User: How can a small helical binder cover a protein face where hydrophobic side chains lie among charged and polar ones? The target is a DUF3572 family protein from a Paracoccaceae bacterium.

Target sequence: MAGNRYNAEQAELLAIKVLEWIATNPTIFASFLNFRCSTRESITENYGNSEFLASVMDFLLMQKDVLILECCQYVSVSPDDPMKARRALPGGEEFNWT

Starting binder: MRELILRVLERINENLREYIRMMIEEAKSLSPEEAEEILEEIESIIEEAERIREKLERYARRN

This is the structural model for those sequences.
Amino acid sequence: MAGNRYNAEQAELLAIKVLEWIATNPTIFASFLNFRCSTRESITENYGNSEFLASVMDFLLMQKDVLILECCQYVSVSPDDPMKARRALPGGEEFNWT
Amino acid sequence: MRELILRVLERINENLREYIRMMIEEAKSLSPEEAEEILEEIESIIEEAERIREKLERYARRN
């Protein structure tokens, strides 16, 4: 009866797999690092692993659709899964638009 | 999980080394102002990559 839902642990695992995909291409990896530098430069709070992994998903979701689809094929998930996983990570409650 | 994280760390190291090498080579053929900007970007990338490594290593210890 359980649907295709992400809990926090499953979302963290997907984010790590997405990070692996990011690391397969020097250009994508550089873009991710620049994204992190520009968006986290003003944040000095405690930064837990879940918040870091949420930023990995945020980076992916900001890419062009073709890149998002390539990532989803690489990690073997549905194109809808990145958004579902993001919802289960810190700050994800604001992505509830369906 | 630990094996996935170690694989990610290895790819990050390989990718970072190659990217920095390419940036340094490009900086040698650019104007001094453009080369300085690239070197500053390299410093920022190294610092952020170190933060990423620390978080992944911590996550591997938890799991």

Advisor: It has to bury the hydrophobic parts without stranding polar groups. The starting binder lays two helices across the target's I16, L19, F29, L33 and F52, with salt bridges to the target's E20 and R36. All structures and outcomes here are model predictions, so experiments might show something different.

User: Each round alters the incumbent, the best binder so far. What does S to D at position 44 do?

Advisor: It is predicted to be harmless, with no real gain. Serine only grazes the target's C37, while aspartate forms a salt bridge with its R40. Contacts elsewhere come and go, perhaps cancelling any benefit. Serine stays.

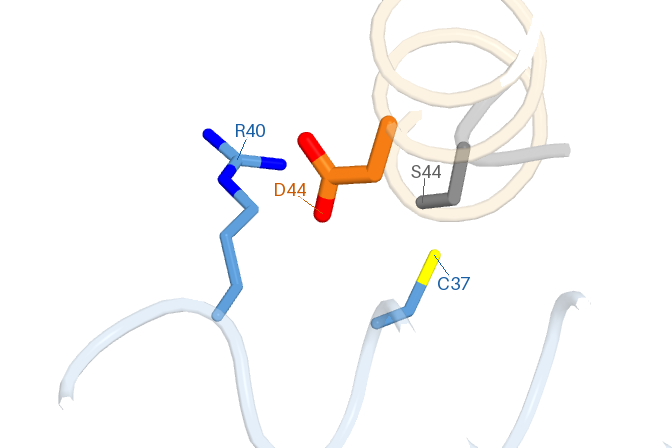
S to D at position 44 near C37 and R40, with the old side chain gray, the new one orange and target residues blue. Dashes in these pictures mark polar contacts in a single prediction; the text counts only contacts that most of the models share.

User: And K to Q at position 55?

Advisor: This is a predicted gain, and it carries forward. Lysine lies against the target's Y47 and F52 and hydrogen-bonds to the Y47 backbone. Glutamine keeps the F52 contact and hydrogen-bonds with the target's N49, backbone included. An amide both donates and accepts, which probably suits this loop edge.

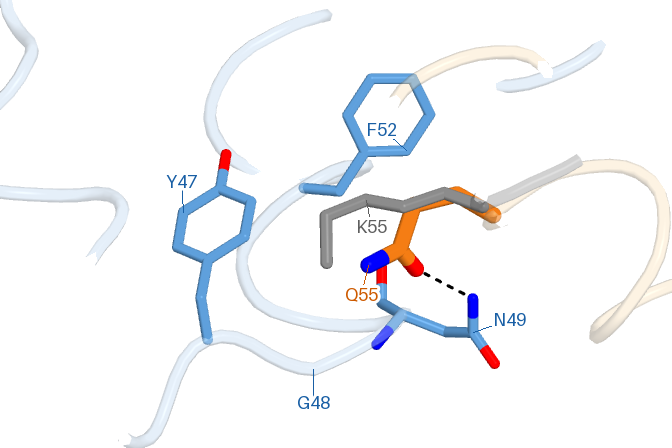
K to Q at position 55, with the target's Y47, N49 and F52.

User: What about I to Y at position 52?

Advisor: The predicted loss is large. Isoleucine nestles against the target's F32 and F52, whereas tyrosine yields no reliable binding arrangement. Its ring may be too bulky here.

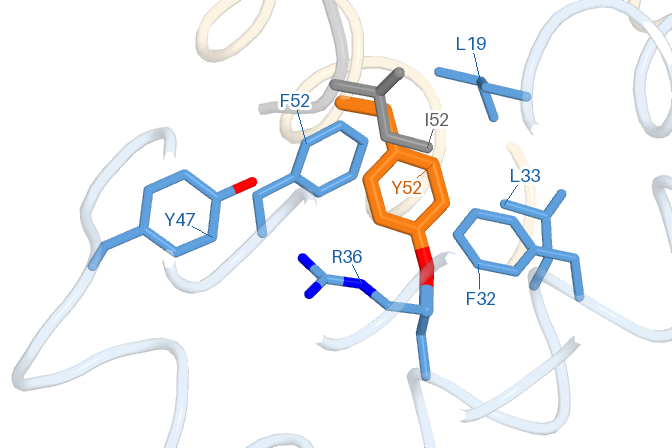
I to Y at position 52, with the target's L19, F32 and F52.

User: And I to R at position 52?

Advisor: That is predicted to be very harmful, again with no dependable placement. Arginine would put a long, charged chain beside aromatic rings. Together, these rounds suggest a need for something compact and nonpolar, so isoleucine remains.

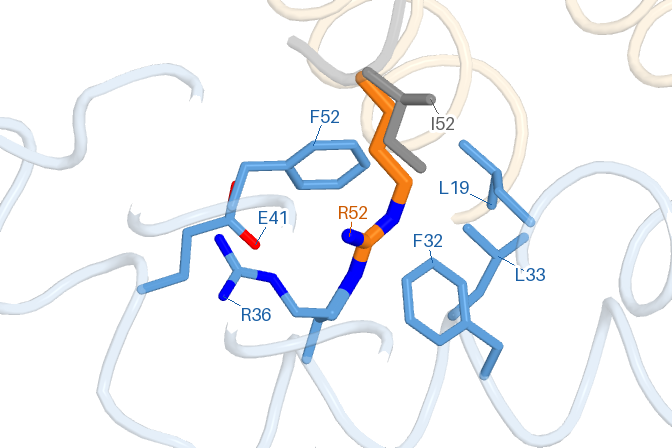
I to R at position 52, with the target's F32, R36 and F52.

User: How does R to K at position 11 fare?

Advisor: The prediction is essentially unchanged. In this incumbent, arginine rests against the target's A23. Lysine does too, also reaching its T24 and forming a salt bridge with its E20. The added contacts bring no evident advantage, and arginine stays.

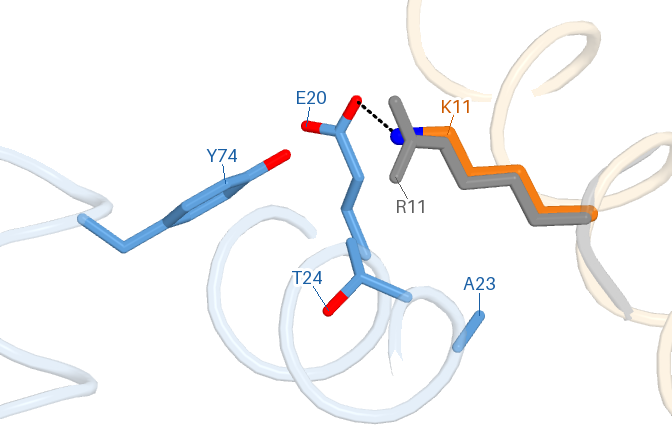
R to K at position 11, with the target's E20, A23 and T24.

User: Next is N to A at position 15.

Advisor: It is predicted to be helpful and joins the incumbent. Asparagine hydrogen-bonds to the target's A23 backbone and touches its P26 and F29. Alanine gives up that bond and sits against A23 and F29, while the binder's E18 and Y19 gain contact with P26. A small, helix-favoring residue may let the surfaces fit more closely.

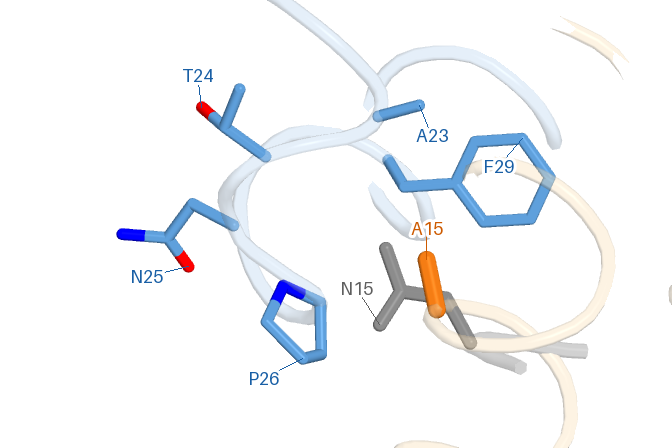
N to A at position 15, with the target's A23, P26 and F29.

User: What of R to A at position 11 with S to M at position 44?

Advisor: The pair is predicted to be neutral and is not kept. Arginine now has a salt bridge to the target's E20 and a hydrogen bond to its Y74; alanine loses both and merely brushes A23. Methionine, like serine, hardly meets the target's C37. Arginine's polar contacts seem dispensable, though the substitutions could offset each other.

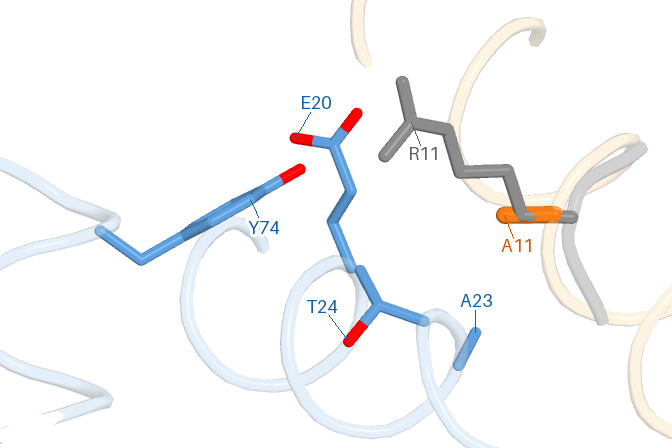
R to A at position 11, with the target's E20, A23 and Y74.

User: And I to Y at position 45?

Advisor: A predicted loss, so isoleucine stays. Both residues touch the target's L33, but with tyrosine the binder shifts. It picks up contacts elsewhere while its E48 loses packing against the target's L33 and R36. The ring seems hard to accommodate in this incumbent.

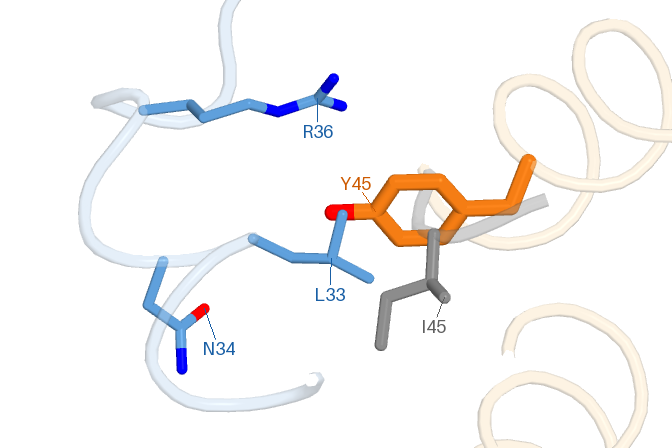
I to Y at position 45, with the target's L33, N34 and R36.

User: What happens with I to F at position 12?

Advisor: It is predicted to be harmful and is dropped. Phenylalanine meets the same target residues as isoleucine, L19 and F29. However, the binder's Y19 leaves the target's P26, and its Q55 loses a hydrogen bond to the target's N49. The extra bulk may disturb the fit of both helices.

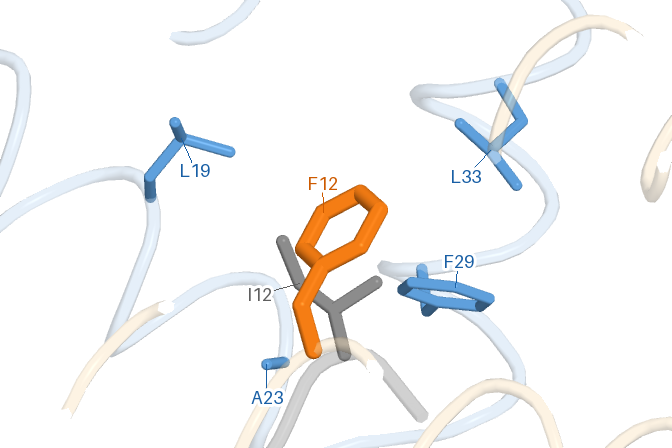
I to F at position 12, with the target's L19 and F29.

User: And L to D at position 16?

Advisor: Leucine stays, as this is a predicted loss. It covers the target's F29, which aspartate scarcely reaches, and the binder's R62 also loses its hydrogen bond to the target's N49. A short, charged group is probably a poor partner for that ring.

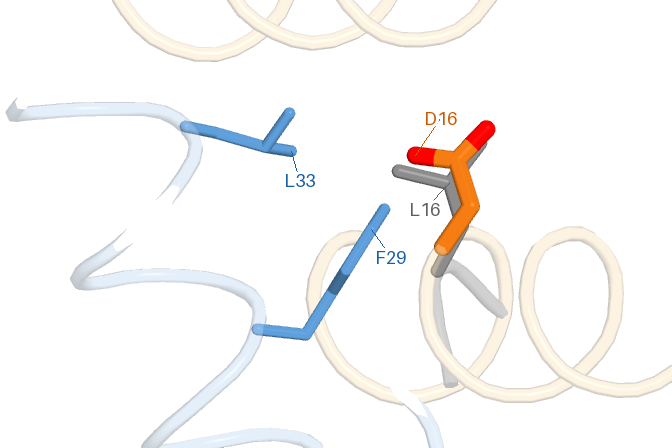
L to D at position 16, with the target's F29 and L33.

User: What does E to R at position 37 do?

Advisor: The charge reversal is predicted to be harmless but no help. Neither side chain makes lasting contact with the target, which likely explains it. The incumbent stands.

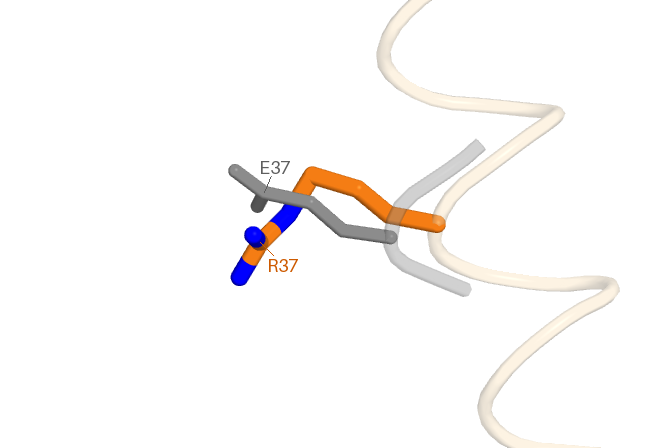
E to R at position 37, with no target residue near enough to draw.

User: How about R to L at position 11 with R to E at position 58?

Advisor: Together they give a predicted gain, and both are kept. Leucine trades arginine's bonds to the target's E20 and Y74 for nonpolar contact with its A23. Position 58 only skims the target's N49 either way, and the binder's A15 and Y19 lose some packing. The contacts do not clearly explain the gain, and neither substitution can be credited alone.

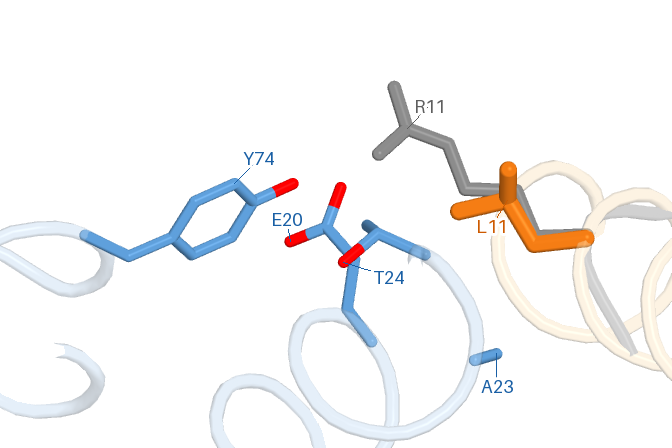
R to L at position 11, with the target's E20, A23 and Y74.

User: And Y to V at position 19?

Advisor: Valine is predicted to be helpful and carries forward. Tyrosine touches the target's A30, while valine meets both its A30 and P26. A short, branched side chain plausibly fits this surface more snugly.

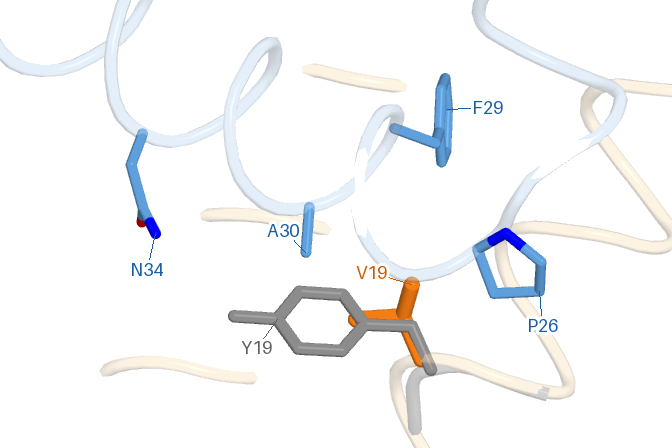
Y to V at position 19, with the target's P26 and A30.

User: What about Q to R at position 55?

Advisor: This brings a large predicted loss, so glutamine remains. Its hydrogen bonds to the target's Y47 and N49 give way to no trustworthy complex. Since lysine is accommodated here, charge alone seems an insufficient explanation; arginine's broader tip may not fit.

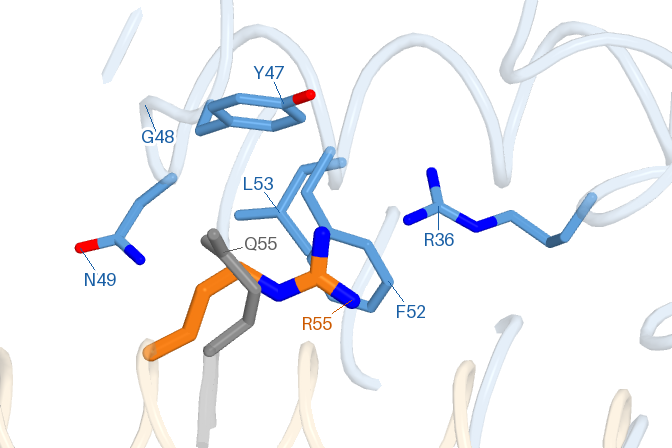
Q to R at position 55, overlaid on the incumbent's pose, with the target's Y47, N49 and F52.

User: And I to Y at position 45 with R to W at position 51?

Advisor: The combination is a predicted gain and becomes the incumbent. Tyrosine extends isoleucine's contact with the target's L33 to its N34 and C37. Tryptophan removes a positive charge near the target's R40 and lies against its Y47 and F52, although the binder's Q55 loses its bond to the Y47 backbone. Tyrosine alone is a predicted loss in an earlier incumbent, so its value apparently depends on tryptophan or the intervening substitutions.

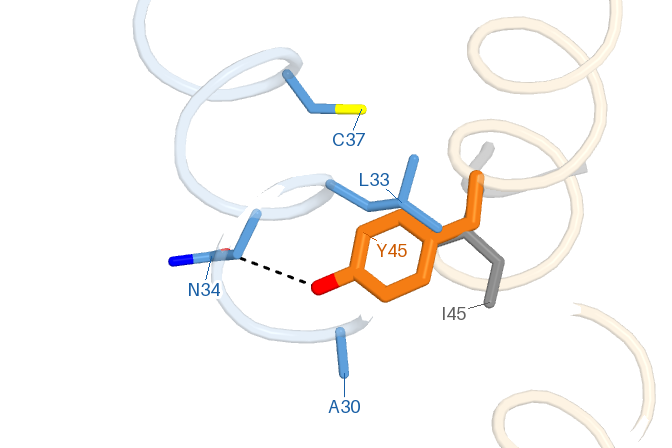
I to Y at position 45, with the target's L33, N34 and C37.

User: What does L to R at position 4 do?

Advisor: No real change is predicted, and leucine stays. Arginine preserves leucine's contact with the target's I16 and adds a salt bridge to its E20, but also approaches its positive K17. Attraction and repulsion may balance.

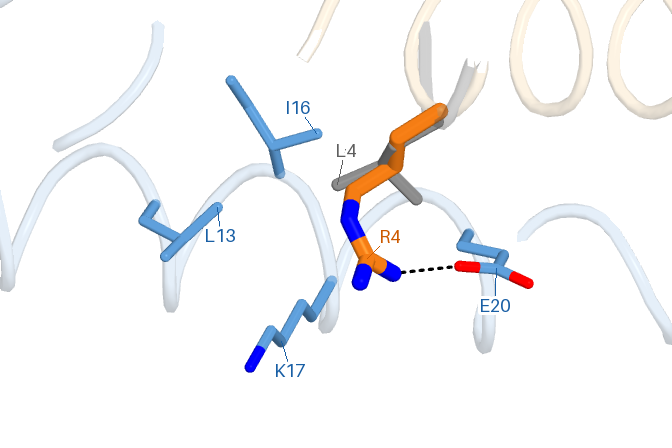
L to R at position 4, with the target's I16, K17 and E20.

User: And Y to L at position 45?

Advisor: That is predicted to be harmful. Leucine holds the target's L33 but misses its N34 and C37. In this setting tyrosine's reach seems useful, and it is retained.

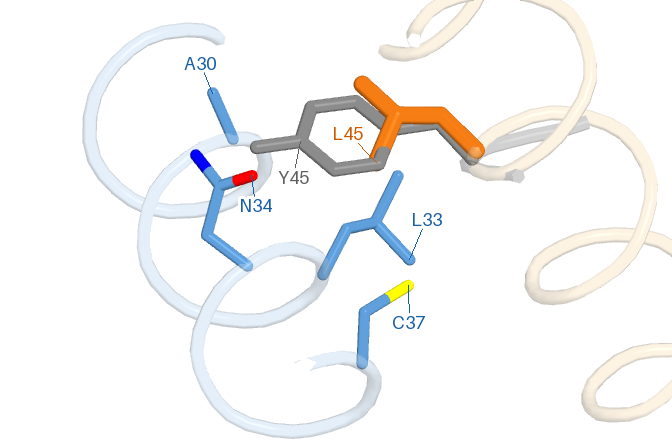
Y to L at position 45, with the target's L33, N34 and C37.

User: What of R to Y at position 7 with E to Y at position 58?

Advisor: The pair is a predicted loss and is set aside. At position 7, a salt bridge to the target's E20 becomes simple packing. At 58, tyrosine leans on the target's N49, which glutamate barely reaches. Despite new contacts nearby, the binder's Q55 loses a hydrogen bond to N49, and its Y59 one to the target's E12. Lost polar pairing may be responsible, but the substitutions cannot be separated.

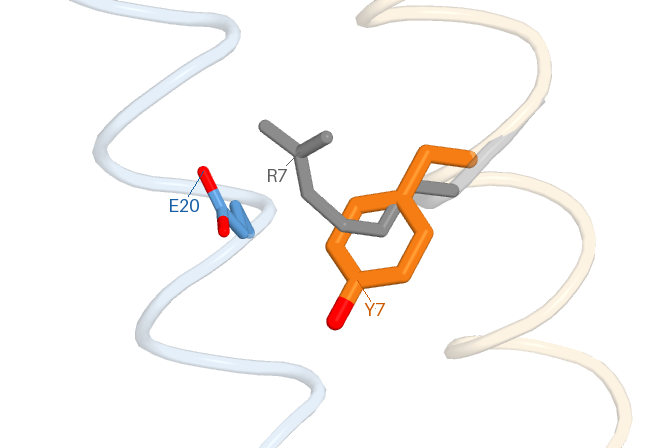
R to Y at position 7, with the target's E20.

User: Which design comes out best?

Advisor: The one carrying L11, A15, V19, Y45, W51, Q55 and E58. It shows a large predicted gain over the start, with a confidently modelled interface.

Its sequence: MRELILRVLELINEALREVIRMMIEEAKSLSPEEAEEILEEIESYIEEAEWIREQLEEYARRN

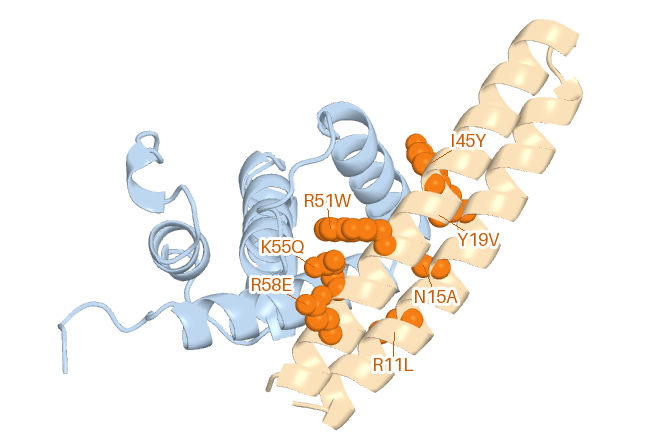
The final complex, with the target pale blue, the binder pale orange and side chains that differ from the start as orange spheres.

User: So what does this target want from a binder?

Advisor: The predictions favor modestly sized nonpolar residues at the center: binder I12 and L16 against the target's F29, and I52 against its F52. Small A15 and V19 suit the target surface from A23 to A30. Binder Y45 and W51, favored in combination, cover the target's L33 to C37 stretch and its Y47 and F52. Position 55 does best with glutamine, hydrogen-bonding to the target's N49.

The best design also pairs its R7, E48 and Y59 with the target's E20, R36 and E12, respectively, though no round isolates their worth. Binder positions 4, 11, 37 and 44 look more forgiving, and added salt bridges bring no predicted gain by themselves. The predictions argue against bulky rings at 12 or 52, aspartate at 16, and arginine at 52 or 55.